The starting design is an antibody Fv modelled against a CENP-V/GFA domain-containing protein from Dothideomycetes, where it sits mostly on loops and the C-terminal tail. All structures and outcomes here are computed predictions, and none comes from experiment.

Target sequence: MNGSCQCGSVKFTTPTTQPIRLYCCHCLHCQKQSTSAFGTSAIFPAFSLPKDAPVGLWVNKKTDSGKAMNCYFCKNCGSRIMHDRGIGTVSVKGGLLDGLDWNDGIHIWTKRAVVPIPQGAVTHEGQPPSNENKKPLHQANY

Starting design: VH: QVQLVQSGAEVKKPGASVKVSCKAFGYTFTDFDMHWVRQAPGQGLEWVGWIDLNNGDTNYAQKFQGRVTMTRDTSISTAYMELSRLRSDDTAVYYCARAANGEALFIIWGQGTMVTVSS VL: DIQMTQSPSSVSASVGDRVTIACRASESVNESLNWYQQRPGKAPQLLIYAVDYLAYGVPSRFSGSGSGTDFTLTINSLQPEDFATYYCQQSKDNTGTFGGGTKLEIK

Residues are numbered sequentially along each chain, not by an antibody scheme. Heavy-chain CDR-H1 lies against target Thr13 to Pro15, while CDR-H3 reaches target Pro15, Ala46 to Ser48, and Tyr142. Light-chain CDR-L1 meets target Lys67 and Ile87, and CDR-L2 follows the target's tail from Asn133 to Tyr142. Each mutant is compared with the working design, the best one so far.

## Mutant 1

Q: What happens with heavy-chain p.Phe32Tyr and p.Gly102Met?

A: The mutant ranks lower and is set aside. Heavy-chain Phe32 in CDR-H1 rests on target Thr13, Thr14 and Pro15, while Gly102 in CDR-H3 grazes target Ser48. The added hydroxyl or the methionine side chain may crowd the interface, but the mutant has no reliable pose to show which.

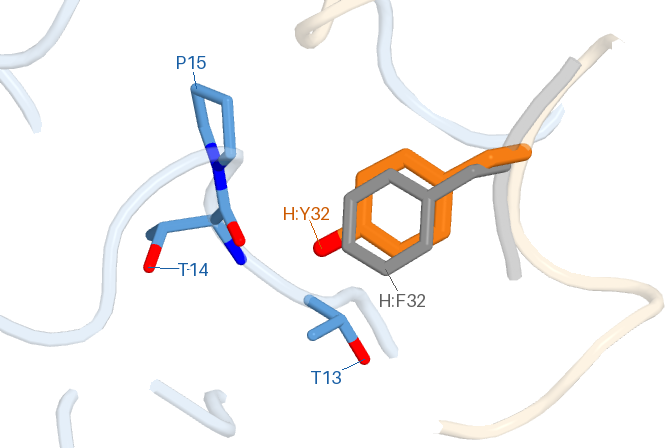
Heavy-chain p.Phe32Tyr is laid onto the earlier pose, with the old side chain gray, the new one orange, and target Thr13, Thr14 and Pro15 blue. The close-ups each come from a single predicted structure, whose polar contacts are dashed; the discussion ignores those that don't recur across predictions.

## Mutant 2

Q: How does light-chain p.Leu54Tyr fare?

A: It ranks higher and becomes the working design. This CDR-L2 position keeps its backbone-to-backbone hydrogen bond with target Lys134, and the tyrosine now also lies against target Lys135. An aromatic ring suits the long hydrocarbon stem of lysine, which may outweigh the lost contact between light-chain Tyr53 and target Asn133.

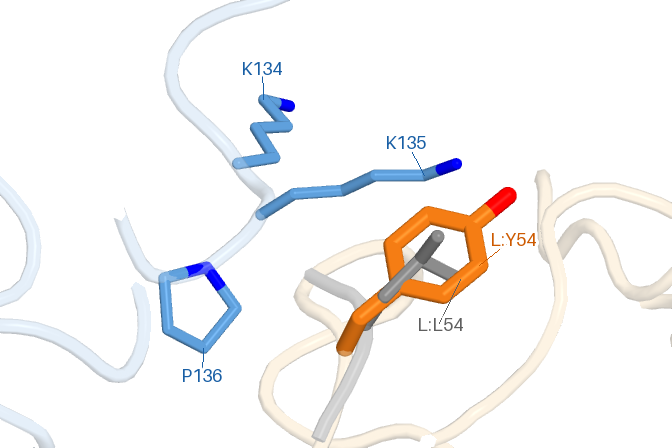
Light-chain p.Leu54Tyr is shown with target Lys134, Lys135 and Pro136.

## Mutant 3

Q: What does heavy-chain p.Asp52Gln do?

A: It is expected to reduce affinity and is not kept. Heavy-chain Asp52 in CDR-H2 forms a salt bridge with target Lys51. The mutant cannot be placed confidently, but glutamine is neutral, so losing that charge pairing is a plausible cause.

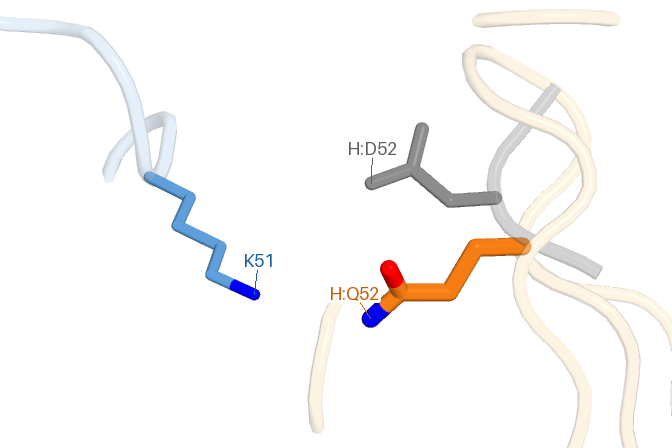
Heavy-chain p.Asp52Gln appears beside target Lys51.

## Mutant 4

Q: What follows from light-chain p.Tyr54Leu, p.Ala55Glu and p.Tyr56Ser?

A: The combination ranks far worse, and the working design stands. Beforehand, light-chain Tyr54 leans on target Lys135, light-chain Ala55 skims target Tyr142, and light-chain Tyr56 fits against target Pro136, Ala140 and Tyr142. No dependable pose emerges. Removing two rings while adding a charge probably disrupts the fit of CDR-L2 along the tail.

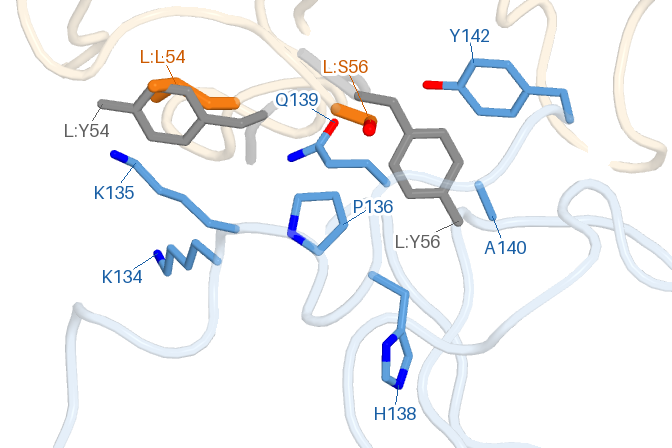
Light-chain p.Tyr56Ser and p.Tyr54Leu are laid onto the earlier pose near target Lys134, Lys135, Pro136 and Tyr142.

## Mutant 5

Q: How does light-chain p.Tyr54Trp compare?

A: It is predicted to be tolerated, ranking about the same, so tyrosine stays. Tryptophan lies against target Lys134 and Lys135. The backbone hydrogen bond to target Lys134 disappears, while the backbone of light-chain Val58 gains one to target Lys135. Either ring seems able to cover these lysines.

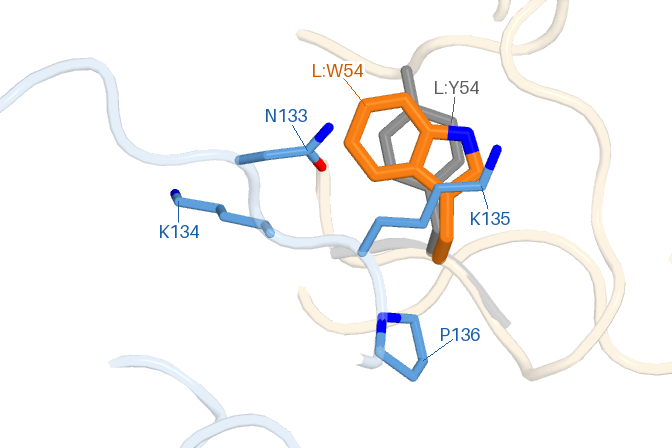
Light-chain p.Tyr54Trp is drawn with target Asn133 to Pro136.

## Mutant 6

Q: What comes of pairing heavy-chain p.Gly102Ala with light-chain p.Tyr56Ser?

A: The pair is predicted to be severely damaging and is dropped. Serine is probably too small to replace the tyrosine against target Pro136, Ala140 and Tyr142, and alanine may restrict CDR-H3 near target Ser48. Both ideas are inferences, since the mutant's placement is uncertain.

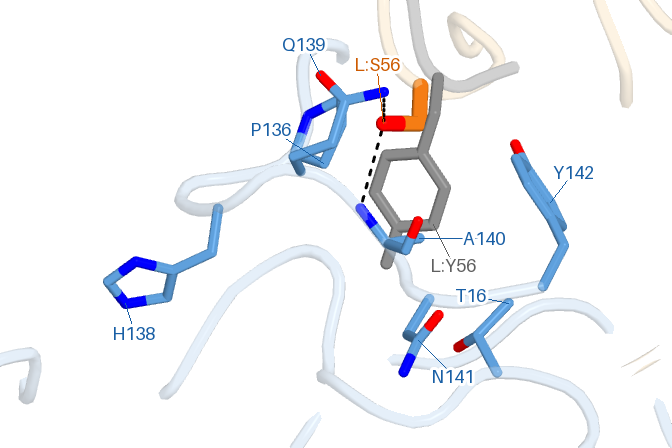
Light-chain p.Tyr56Ser is shown among target Thr16, Pro136 and His138 to Tyr142.

## Mutant 7

Q: Where does heavy-chain p.Phe32Leu rank?

A: It ranks far lower, so phenylalanine remains. The original ring covers target Thr13, Thr14 and Pro15, whereas the leucine mutant has no trustworthy pose. Leucine is hydrophobic but branched, which suggests that this patch needs a flat aromatic face, a common partner for proline.

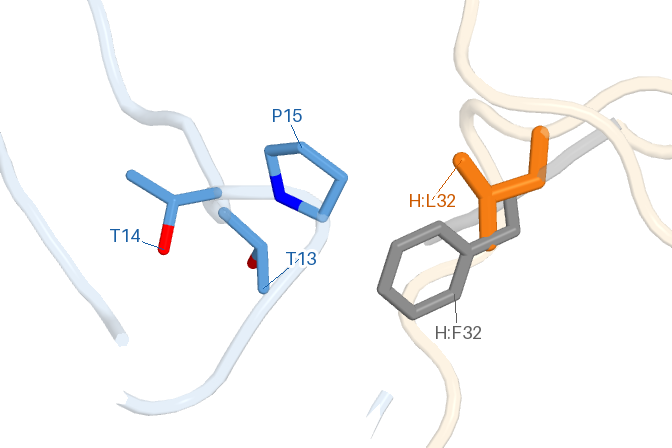
Heavy-chain p.Phe32Leu appears with target Thr13, Thr14 and Pro15.

## Mutant 8

Q: What is the effect of heavy-chain p.Glu103Asp with light-chain p.Tyr53Lys?

A: Together they are expected to hurt greatly, and neither is kept. Heavy-chain Glu103 touches target Ala46, and light-chain Tyr53 nestles among target Ile20, Thr89 and Lys134. The new contacts are unresolved. Lysine could put like charges together and aspartate shortens the reach, but their shares cannot be separated.

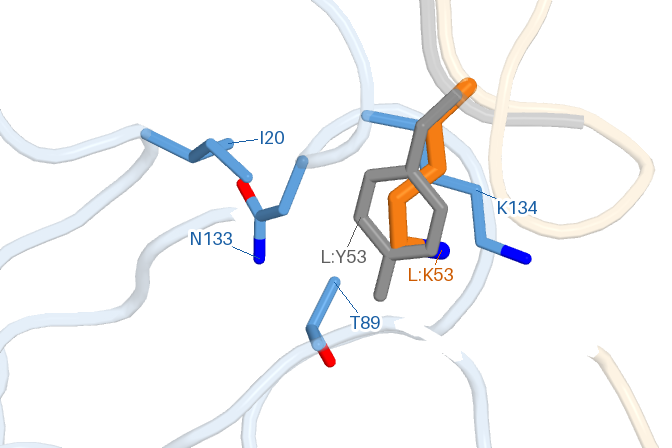
Light-chain p.Tyr53Lys is laid onto the earlier pose beside target Ile20, Thr89, Asn133 and Lys134.

## Mutant 9

Q: How do light-chain p.Tyr53Val and p.Tyr56Asn perform?

A: The mutant ranks much worse and is discarded. It lacks both the ring against target Ile20, Thr89 and Lys134 and the ring against target Pro136, Ala140 and Tyr142. No convincing pose is found, but the smaller replacements probably leave these surfaces poorly covered.

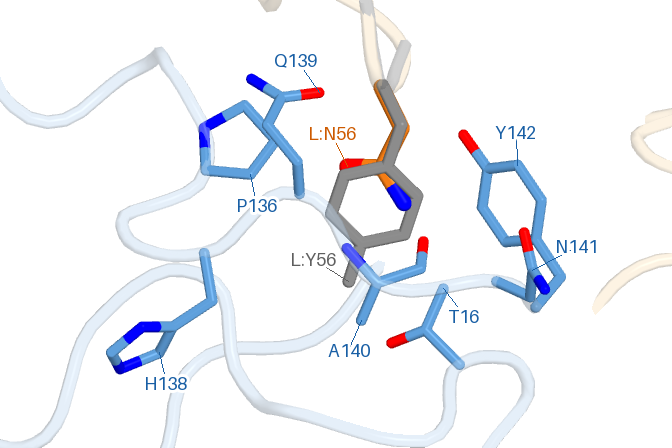
Light-chain p.Tyr56Asn is laid onto the earlier pose near target Pro136, Ala140 and Tyr142.

## Mutant 10

Q: What happens when heavy-chain p.Ile107Phe joins light-chain p.Ser32Asn and p.Asp52Glu?

A: The mutant ranks far higher, and all three mutations enter the working design. In CDR-H3, Ile107 touches target Pro15 and Tyr142, whereas phenylalanine reaches target Thr16, Pro45 and Tyr142. Light-chain Asn32 brushes target Gly86 and Gly88, where serine has no steady contact, and light-chain Glu52 preserves the salt bridge to target Lys134.

Heavy-chain Val2 gains contact with target Tyr142, while heavy-chain Arg98 loses its hydrogen bond to the target Pro15 backbone. The phenylalanine may fill the space between proline and tyrosine better, although no mutant isolates its contribution.

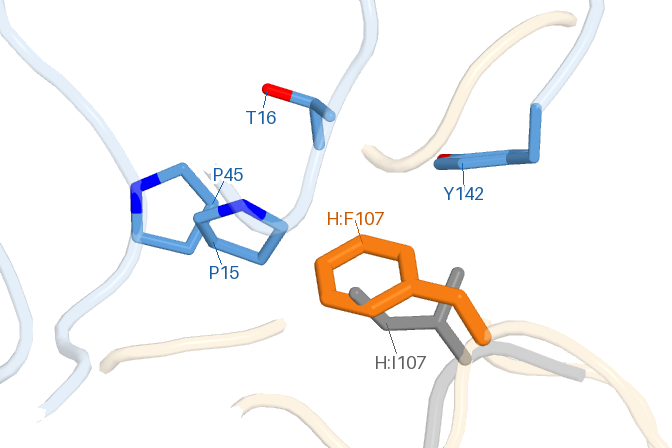
Heavy-chain p.Ile107Phe is shown with target Pro15, Thr16, Pro45 and Tyr142.

## Mutant 11

Q: What does light-chain p.Tyr56Ser do alone?

A: It is expected to reduce affinity, so tyrosine is retained. Light-chain Tyr56 now contacts target Pro136 and Gln139 to Tyr142, and hydrogen-bonds to the target Gln18 backbone. Serine makes hydrogen bonds with target Gln139, Ala140 and Tyr142, but packs only against the last. Heavy-chain Val2 also loses target Tyr142, and light-chain Gly57 loses its bond to target Gln139. The new polar contacts apparently cannot replace the ring.

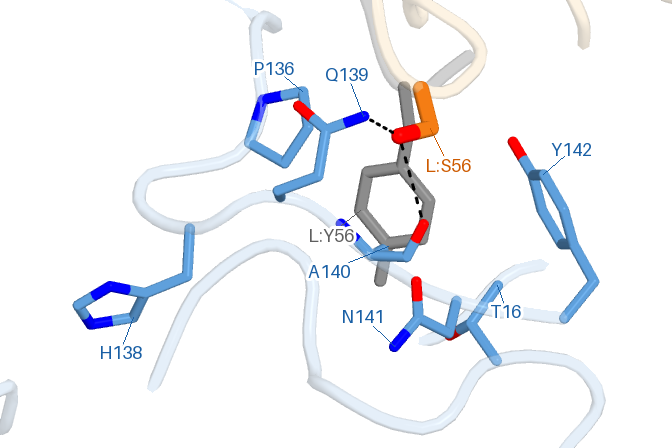
Light-chain p.Tyr56Ser is drawn beside target Pro136 and His138 to Tyr142.

## Mutant 12

Q: How do light-chain p.Asn30Met and p.Glu31Gly affect the design?

A: They are predicted to be advantageous and are carried forward. In CDR-L1, Asn30 only grazes target Gly86, and methionine lightly meets target Lys67 and Arg85 to Ile87. Glycine gives up glutamate's salt bridge with target Lys67 and its packing on target Ile87, merely skimming target Gly86 to Gly88.

Meanwhile, light-chain Asn32 gains a hydrogen bond to the target Gly86 backbone, and heavy-chain Phe107 gains contact with target Pro15. The pair may let the loop settle in a way that benefits other residues.

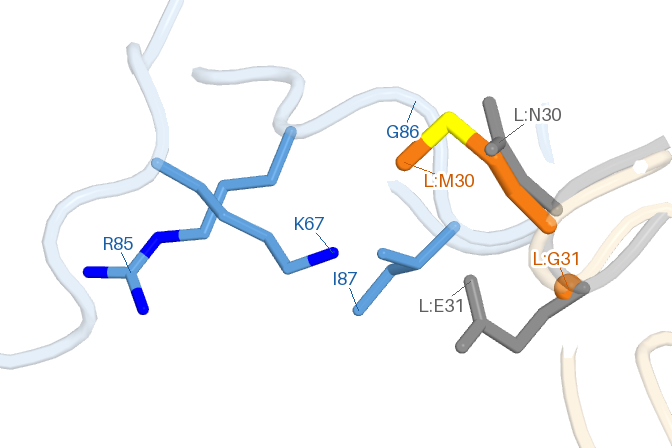
Light-chain p.Glu31Gly and p.Asn30Met appear with target Lys67, Arg85, Gly86 and Ile87.

## Mutant 13

Q: How does light-chain p.Tyr56Ser fare in this background?

A: It ranks lower and is not adopted. Serine keeps the contacts with target Tyr142 and bonds to the target Ala140 backbone, but loses the bond to target Gln18 and the broad packing across target Thr16 and the tail. Heavy-chain Arg98 gains contacts with target Tyr142 as heavy-chain Val2 loses its own, which seems insufficient compensation.

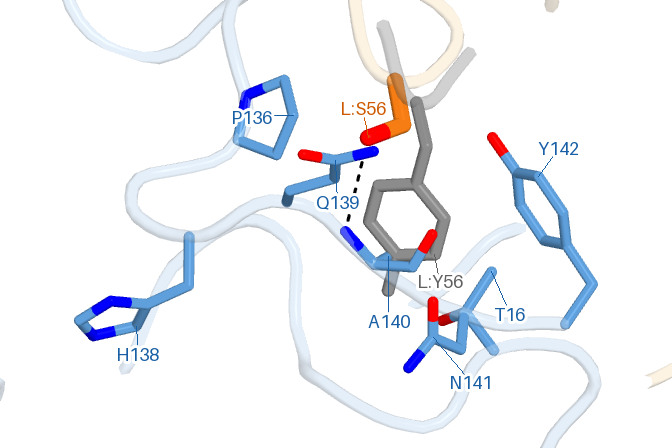
Light-chain p.Tyr56Ser is shown near target Thr16, Pro136, Ala140 and Tyr142.

## Mutant 14

Q: What results from heavy-chain p.Glu103Lys?

A: This charge reversal is expected to enhance affinity and joins the working design. Glutamate touches target Ala46 and Phe47, while lysine touches only the former. Heavy-chain Arg98 gains a hydrogen bond to the target Tyr142 backbone, but heavy-chain Asp31 and Asn101 lose bonds to target Thr13 and Ser48, respectively. These contacts do not explain the improvement.

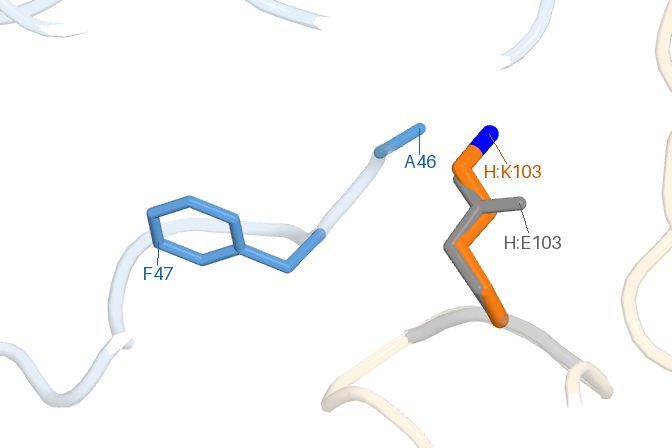
Heavy-chain p.Glu103Lys is drawn with target Ala46 and Phe47.

## Mutant 15

Q: Where do light-chain p.Met30Asp, p.Tyr54Leu and p.Tyr56Ser lead?

A: The mutant ranks worse, leaving the working design unchanged. Aspartate trades methionine's faint contacts for a salt bridge with target Lys67. However, leucine only grazes target Lys134 and Pro136, without tyrosine's backbone bond, and serine's packing shrinks to target Tyr142. The losses along the tail probably outweigh any benefit from the charge pair.

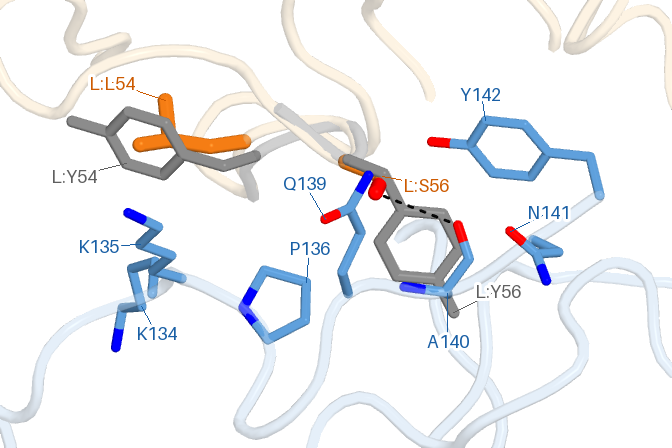
Light-chain p.Tyr56Ser and p.Tyr54Leu appear with target Lys134 to Pro136 and Gln139 to Tyr142.

## Mutant 16

Q: What about heavy-chain p.Arg98Tyr and p.Lys103Leu with light-chain p.Tyr54Gln?

A: The set is predicted to be highly damaging and is left behind. It replaces the arginine bonded to the target Tyr142 backbone, the lysine against target Ala46, and the ring over target Lys134 and Lys135. With no reliable pose and simultaneous changes, no single mutation can be blamed.

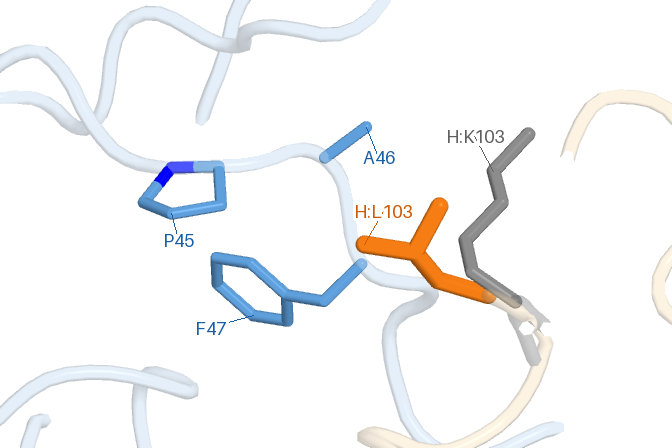
Heavy-chain p.Lys103Leu is laid onto the earlier pose beside target Pro45, Ala46 and Phe47.

## Mutant 17

Q: What do light-chain p.Tyr54Leu and p.Tyr56Ser do as a pair?

A: They are expected to hurt, and both tyrosines stay. Leucine loses the backbone bond to target Lys134 and only brushes target Lys134 to Pro136. Serine hydrogen-bonds to target Gln139, Ala140 and Tyr142 but covers much less of the tail, and light-chain Gly57 loses its bond to target Gln139. Reduced aromatic packing is again a likely cause.

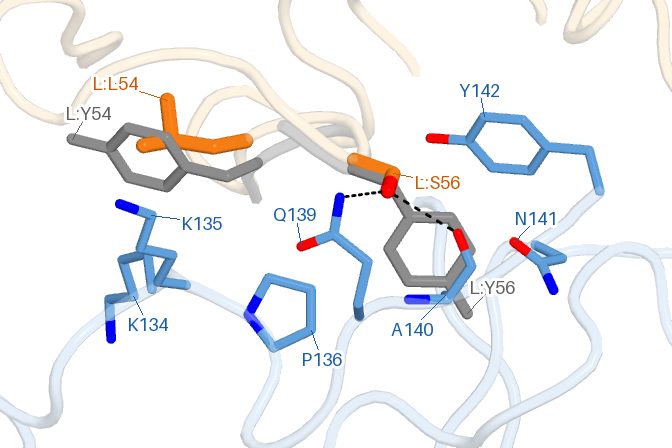
Light-chain p.Tyr56Ser and p.Tyr54Leu are shown with target Lys134, Lys135, Pro136 and Gln139 to Tyr142.

## The resulting design

The best design overall is mutant 14, which ranks far higher than the start and has a confidently predicted interface. It carries heavy-chain p.Glu103Lys and p.Ile107Phe, with light-chain p.Asn30Met, p.Glu31Gly, p.Ser32Asn, p.Asp52Glu and p.Leu54Tyr.

Final design: VH: QVQLVQSGAEVKKPGASVKVSCKAFGYTFTDFDMHWVRQAPGQGLEWVGWIDLNNGDTNYAQKFQGRVTMTRDTSISTAYMELSRLRSDDTAVYYCARAANGKALFFIWGQGTMVTVSS VL: DIQMTQSPSSVSASVGDRVTIACRASESVMGNLNWYQQRPGKAPQLLIYAVEYYAYGVPSRFSGSGSGTDFTLTINSLQPEDFATYYCQQSKDNTGTFGGGTKLEIK

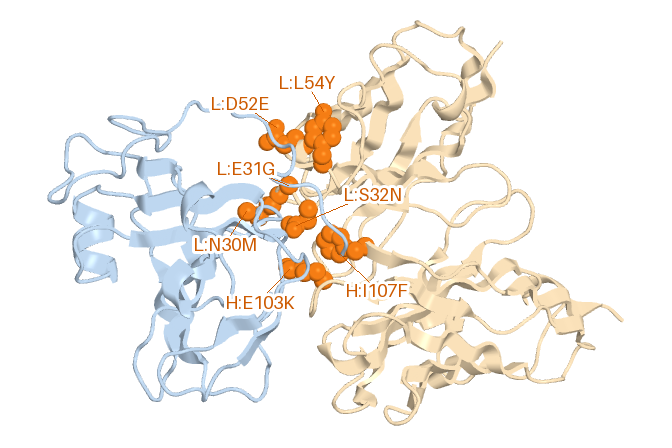
The whole complex shows the target in pale blue and the binder in pale orange, with side chains that differ from the start as orange spheres.

## What the target wants

The predictions favor aromatic side chains along the target's tail. Light-chain Tyr56 combines broad packing there with a hydrogen bond to the target Gln18 backbone. Light-chain position 54 suits tyrosine or tryptophan over target Lys134 and Lys135. Light-chain Tyr53 spans target Ile20, Thr89 and Lys134, although it is only ever replaced alongside another mutation.

Around target Pro15, the favored design has heavy-chain Phe32 and Phe107, the latter also reaching target Pro45 and Tyr142. Near target Gly86 to Gly88, it has light-chain Met30, a flexible Gly31 and a hydrogen-bonding Asn32. Support for these light-chain residues and for heavy-chain Phe107 comes only from combined mutations. Single mutations favor lysine over glutamate at heavy-chain 103 and aspartate over glutamine at heavy-chain 52, though the aspartate's starting salt bridge is absent from the final model.

The predictions argue against shrinking the interface rings to small polar or aliphatic side chains, above all at heavy-chain 32 and light-chain 56, even when the mutant offers a new hydrogen bond or salt bridge in return.